# Side-chain substitutions in a nanobody modelled against an archaeal Lrp/AsnC regulator

The starting design was a 123-residue nanobody (VHH), modelled with its CDR2 and CDR3 loops against a helix and a strand of an archaeal Lrp/AsnC family transcriptional regulator. All structures and all effects of sequence changes were computed, not measured.

Target sequence, possibly a single domain: MLSAYVLINTEAGKEKEVLDSLNSNDSVVDVSIVYGQYDLIAKVFLDDASDLPSFIMETIRPIGGITGTSTLLAAYDPSSA

Starting binder: QVQLVESGGGLVQAGGSLRLSCAASGAISSLNSITWFRQAPGKEREFVAAVNLFLGFTTYLPSVKGRFTISRDNAKNTVYLQMSSLKPEDTAVYYCGGGRGDFGYRPSEVAYWGQGTQVTVSS

Numbering is sequential along each chain and follows no antibody scheme. In CDR3, Asp102 hydrogen-bonded to target strand residues Thr69 and Thr71, and Arg106 to the backbone of Thr67. Phe103 and Tyr105 lay against Met57 of the target helix, whose Arg61 touched Phe103, formed a salt bridge with Glu109 and sat near the like charge of Arg106. In CDR2, Leu55 covered target Thr71 and Leu73, Phe57 met Pro53, and Thr59 met Met57.

Each step altered the reference, meaning the best design up to that point, and was compared with it.

## Step 1. Y105D

Relative to the starting design, Y105D was predicted to benefit binding. The CDR3 tyrosine had rested on target Met57, whereas the aspartate formed a salt bridge with Arg61, plausibly easing the crowding of positive charge there. Binder Arg106 moved its hydrogen bond from the backbone of Thr67 to that of Arg61, and Ser108 took over at Thr67. The variant became the reference.

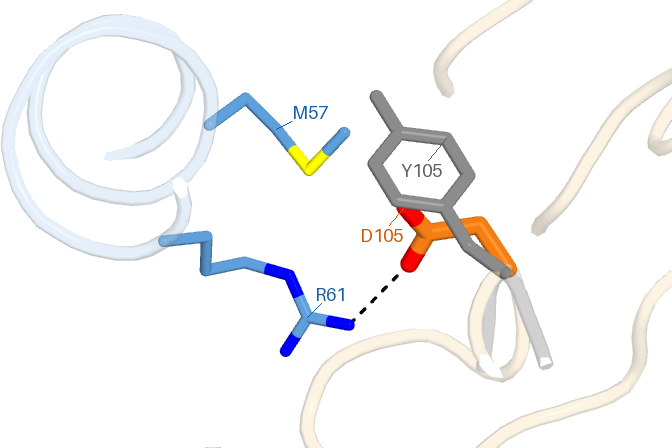
Y105D beside target Met57 and Arg61, with the old side chain in gray, the new one in orange and target residues in blue. These views use one predicted model apiece and draw its polar contacts as dashes; the discussion ignores those that don't recur across predictions.

## Step 2. D102L

D102L severely impaired predicted binding and was discarded. Binder Asp102 had engaged the target strand through both its backbone and its carboxylate, bonding to Thr69 and Thr71. Leucine is similar in size but has no side-chain hydrogen bonds to offer, which may explain why the complex could no longer be modelled reliably.

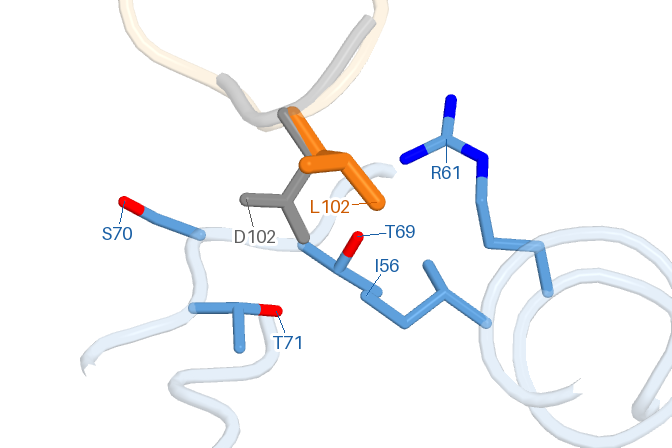
D102L laid onto the earlier pose, with target Ile56, Arg61 and Thr69 to Thr71.

## Step 3. D102S

In predicted binding, the D102S variant was also greatly impaired, and it was dropped. Its placement on the target was uncertain. Serine is polar, but its short, neutral side chain probably could not reproduce the bonds from aspartate to target Thr69 and Thr71.

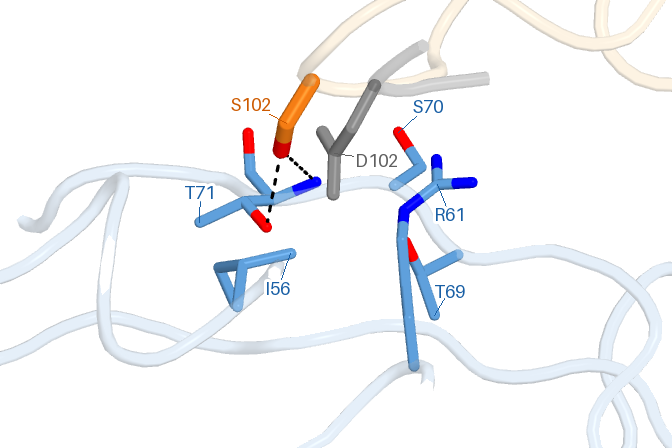
D102S with target Ile56, Arg61 and Thr69 to Thr71.

## Step 4. G101A+D102Y

G101A+D102Y was computed to be highly detrimental and was rejected. Binder Gly101 had only grazed target Thr69, while a bulky ring now replaced the carboxylate at 102. No dependable pose emerged. Losing the aspartate could have sufficed, so little was learned about alanine at 101.

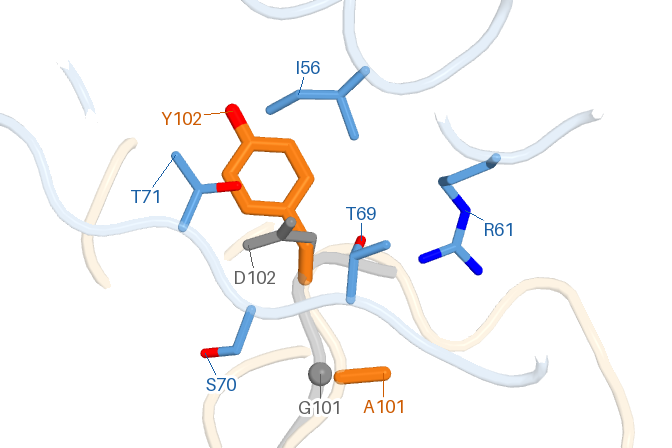
G101A+D102Y laid onto the earlier pose, with target Ile56, Arg61 and Thr69 to Thr71.

## Step 5. G101W

G101W improved predicted binding and was carried forward. Where glycine had offered almost nothing, the indole spread over target Asn9, Tyr38, Gly68, Thr69 and Ser70, and Asn32 in CDR1 gained a hydrogen bond to Ser70. The newly covered surface apparently outweighed the loss of several CDR3 contacts, including the bond from Ser108 to target Thr67.

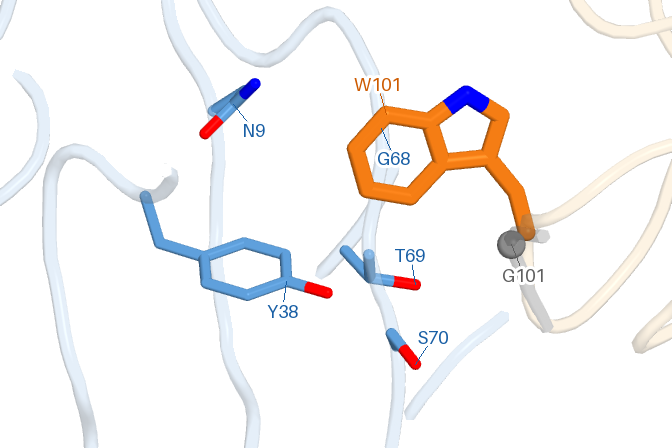
G101W with target Asn9, Tyr38, Gly68, Thr69 and Ser70.

## Step 6. R100T

With R100T, modelled binding was impaired, and the reference stood. Arg100 of CDR3 had brushed target Asn9 and Ser70, and threonine kept only the faint contact with Ser70. So small a change in contacts did not readily explain the decline.

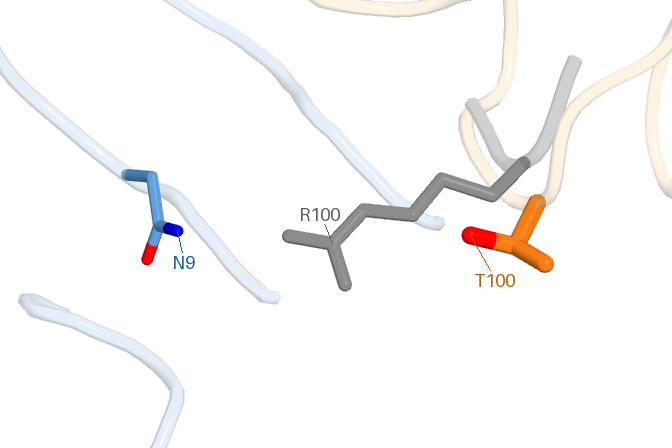
R100T beside target Asn9.

## Step 7. D102G+F103Q

D102G+F103Q was expected to be very harmful to binding and was not kept. It removed the carboxylate facing the target strand and made polar a CDR3 position whose ring had lain against Ile56, Met57 and Arg61 of the helix. The binder could not be placed with confidence, and the two effects could not be separated.

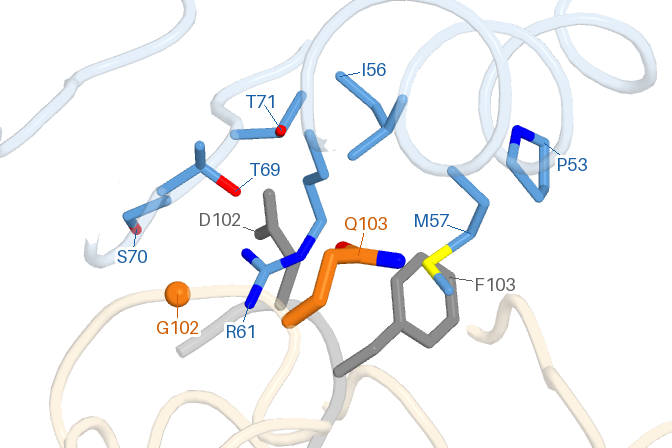
D102G+F103Q with target Pro53, Ile56, Met57, Arg61 and Thr69 to Thr71.

## Step 8. T59S+R106K

T59S+R106K weakened predicted binding and was set aside. Binder position 59 stayed at the margin of target Met57. Lysine at 106 kept the positive charge but lost arginine's hydrogen bond to the Arg61 backbone, merely skimming Ile66. That loss may have mattered, although neither substitution was tested alone.

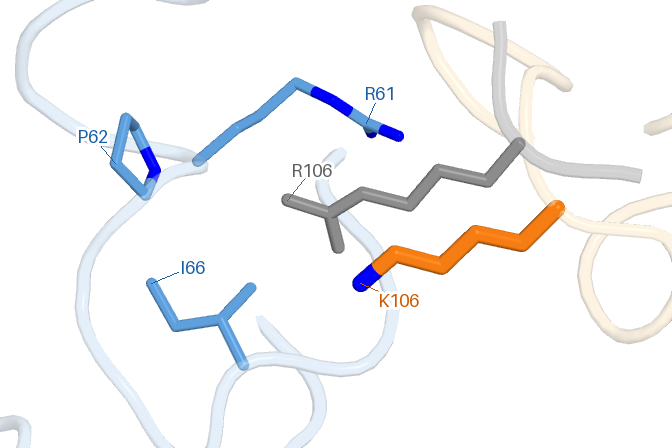
R106K with target Arg61, Pro62 and Ile66.

## Step 9. D102L

Repeated with Trp101 present, D102L again left predicted binding severely impaired and was discarded. As before, there was no credible pose. The surface covered by the tryptophan evidently could not compensate for the hydrogen bonds to target Thr69 and Thr71.

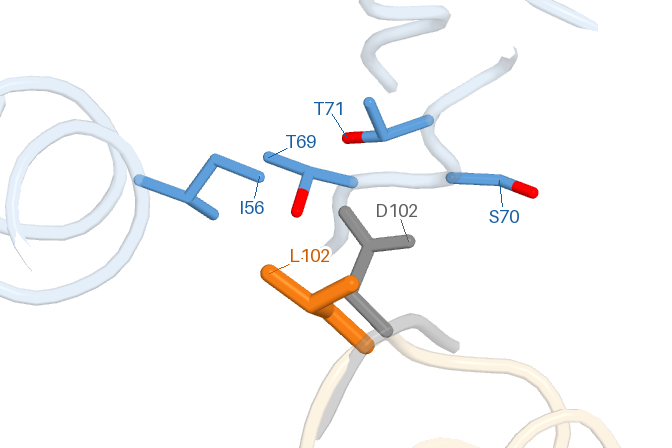
D102L laid onto the earlier pose, with target Ile56 and Thr69 to Thr71.

## Step 10. N32D+L55P

N32D+L55P was predicted to be detrimental, and the reference was retained. Aspartate in CDR1 lost the bond that Asn32 had made to target Ser70, while proline in CDR2 touched Leu73 in place of Thr71. Binder Asp102 gained helix contacts, but Phe103 left Arg61. Either substitution could have been responsible.

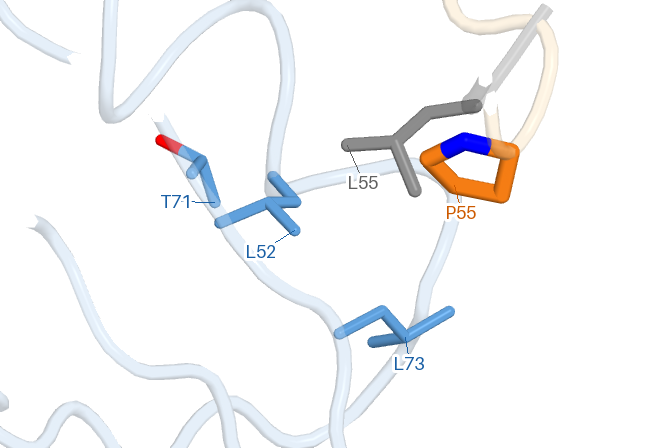
L55P with target Leu52, Thr71 and Leu73.

## Step 11. R100T+R106L

R100T+R106L strengthened predicted binding and became the reference. The pose shifted, and Thr100, at a previously marginal position, hydrogen-bonded to the backbones of target Thr67 and Thr69. Leu106 rested against Arg61, trading a hydrogen bond and a like-charge encounter for nonpolar contact. Binder Trp101 left Asn9 and Tyr38 to lie between strand and helix, Asn32 switched from Ser70 to the Thr69 backbone, and Phe57 reached Ala49.

Since R100T alone had fared worse on the same reference, its success here depended on Leu106, perhaps because removing the charge near Arg61 permitted the new pose. R106L was never tested alone.

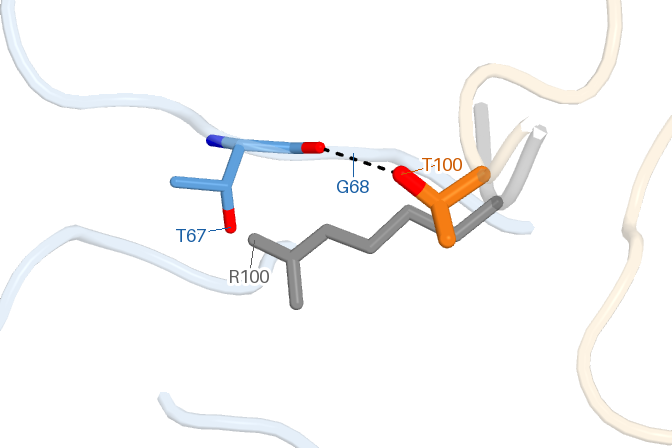
R100T with target Thr67 and Gly68, the old binder laid onto the new pose.

## Step 12. W101Y

The W101Y variant was far poorer in computed binding and was rejected. Tryptophan had spanned target Ile56, Ile60 and Arg61 on the helix and Ile66 to Thr69 alongside. Tyrosine added a hydrogen bond to the Ile66 backbone but lost Ile56, Ile60 and Thr69, and binder Leu106 parted from Arg61. The site appeared to need the breadth of the indole more than another polar bond.

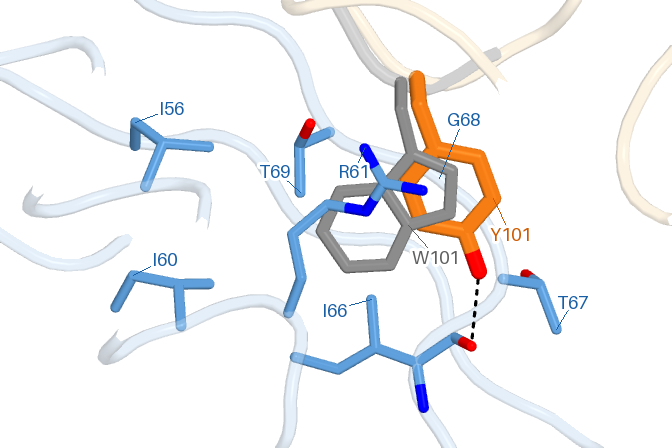
W101Y with target Ile56, Ile60, Arg61 and Ile66 to Thr69.

## Step 13. F103H+L106M

F103H+L106M was modelled as strongly detrimental and was abandoned. In the shifted pose, binder Phe103 had occupied a nonpolar patch of target Leu52, Pro53 and Ile56, while Leu106 lay against Arg61. The variant had no trustworthy placement. Polar histidine may have suited that patch poorly, but a contribution from methionine could not be excluded.

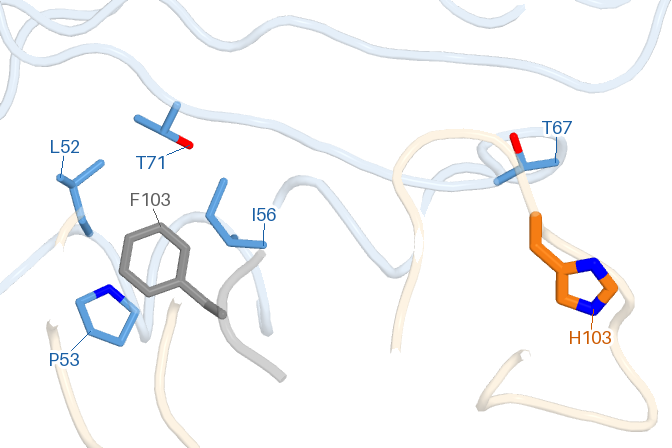
F103H laid onto the earlier pose, with target Leu52, Pro53, Ile56, Thr67 and Thr71.

## Step 14. F103W

F103W reduced predicted binding and was not adopted. Tryptophan retained the contacts with target Leu52, Pro53 and Ile56 and added both packing and a hydrogen bond at Thr71. These contacts did not account for the result, although the larger ring may have fitted less comfortably.

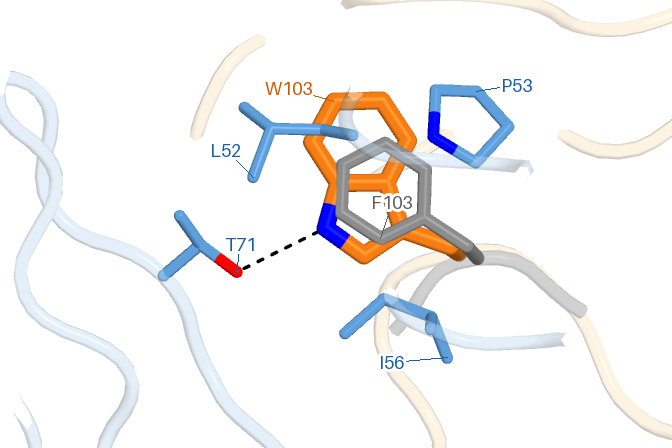
F103W with target Leu52, Pro53, Ile56 and Thr71.

## Step 15. L55I

With L55I, predicted binding was essentially unchanged, and leucine was retained. Both isomers covered target Thr71 and Leu73, suggesting that this CDR2 position was indifferent to where the aliphatic side chain branched.

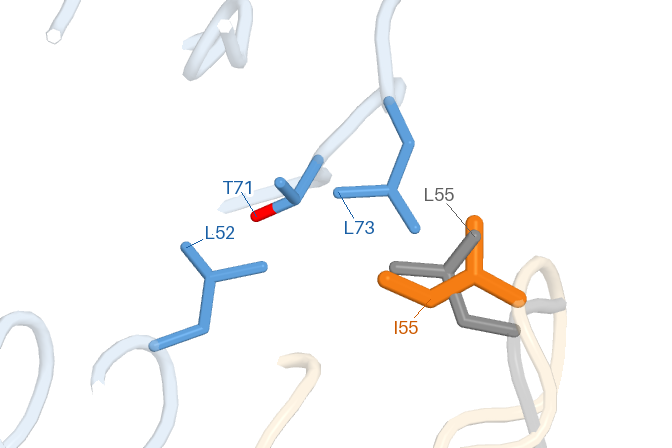
L55I with target Leu52, Thr71 and Leu73.

## Step 16. E109R

E109R was predicted to be highly unfavorable and was discarded. The CDR3 glutamate had formed a salt bridge with target Arg61, whereas arginine found no stable partner. Binder Trp101 also lost Ile60, while gaining a bond to the Thr67 backbone. Replacing an attraction with a likely repulsion was the simplest explanation.

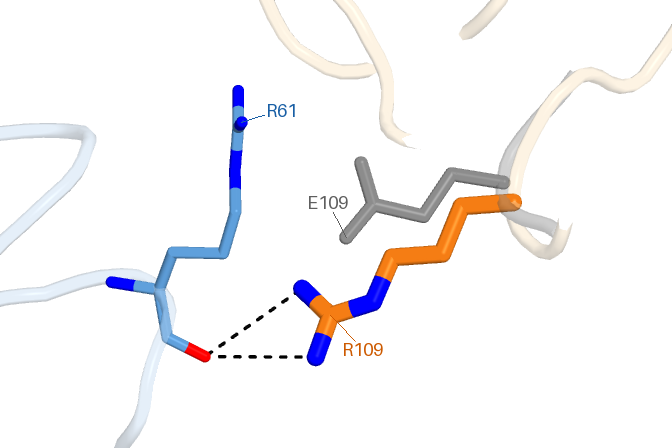
E109R beside target Arg61.

## Step 17. F57I

F57I improved computed binding and was accepted. Phenylalanine in CDR2 had contacted target Ala49 and Leu52, whereas isoleucine settled against Pro53. Binder Phe103 gained contact with Thr71, and Asp102 made a further backbone hydrogen bond to Thr69. The smaller side chain may have let CDR3 sit closer to the strand.

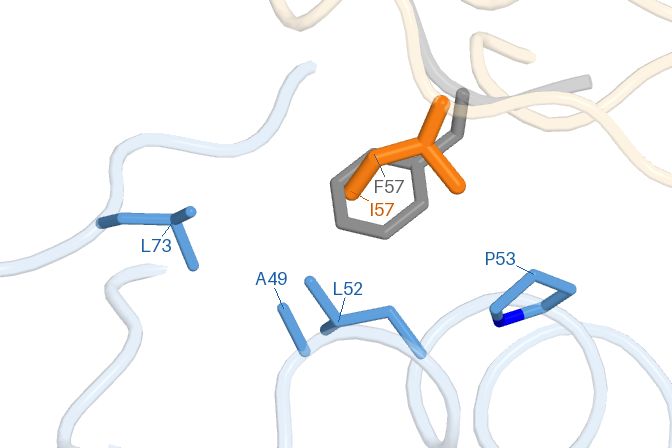
F57I with target Ala49, Leu52, Pro53 and Leu73.

## The final design and the preferences of the target

The best design was F57I+R100T+G101W+Y105D+R106L. Its predicted binding was far better than that of the starting design, and its interface was modelled with confidence.

Final binder: QVQLVESGGGLVQAGGSLRLSCAASGAISSLNSITWFRQAPGKEREFVAAVNLFLGITTYLPSVKGRFTISRDNAKNTVYLQMSSLKPEDTAVYYCGGGTWDFGDLPSEVAYWGQGTQVTVSS

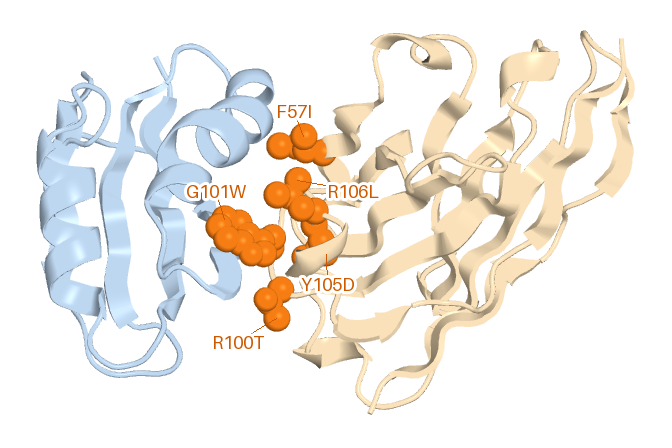
The final complex, with the target in pale blue, the binder in pale orange and side chains differing from the start as orange spheres.

The predictions favored a binder that combined hydrogen bonds to the target strand with hydrophobic cover of the adjacent helix. Asp102, bonded to Thr69 and Thr71, appeared central, as no variant lacking it gave a reliable pose. Asn32 and Thr100 added bonds to the strand backbone, although threonine was favored only together with Leu106. Position 101 called for tryptophan, broad enough to reach from the strand to Ile56 and Ile60, and position 103 for phenylalanine against Leu52, Pro53 and Ile56. In CDR2, aliphatic side chains were suitable: leucine or isoleucine at 55, and isoleucine at 57.

Around target Arg61, the predictions favored acidic or nonpolar neighbors, with Glu109 supplying the salt bridge and Leu106 the packing. Asp105 had helped in the earlier pose but was not among the final contacts. The changes to avoid were replacing Asp102, shrinking Trp101, enlarging Phe103 and reversing the charge at 109. An added hydrogen bond, as with Tyr101 or Trp103, was not in itself enough to improve predicted binding.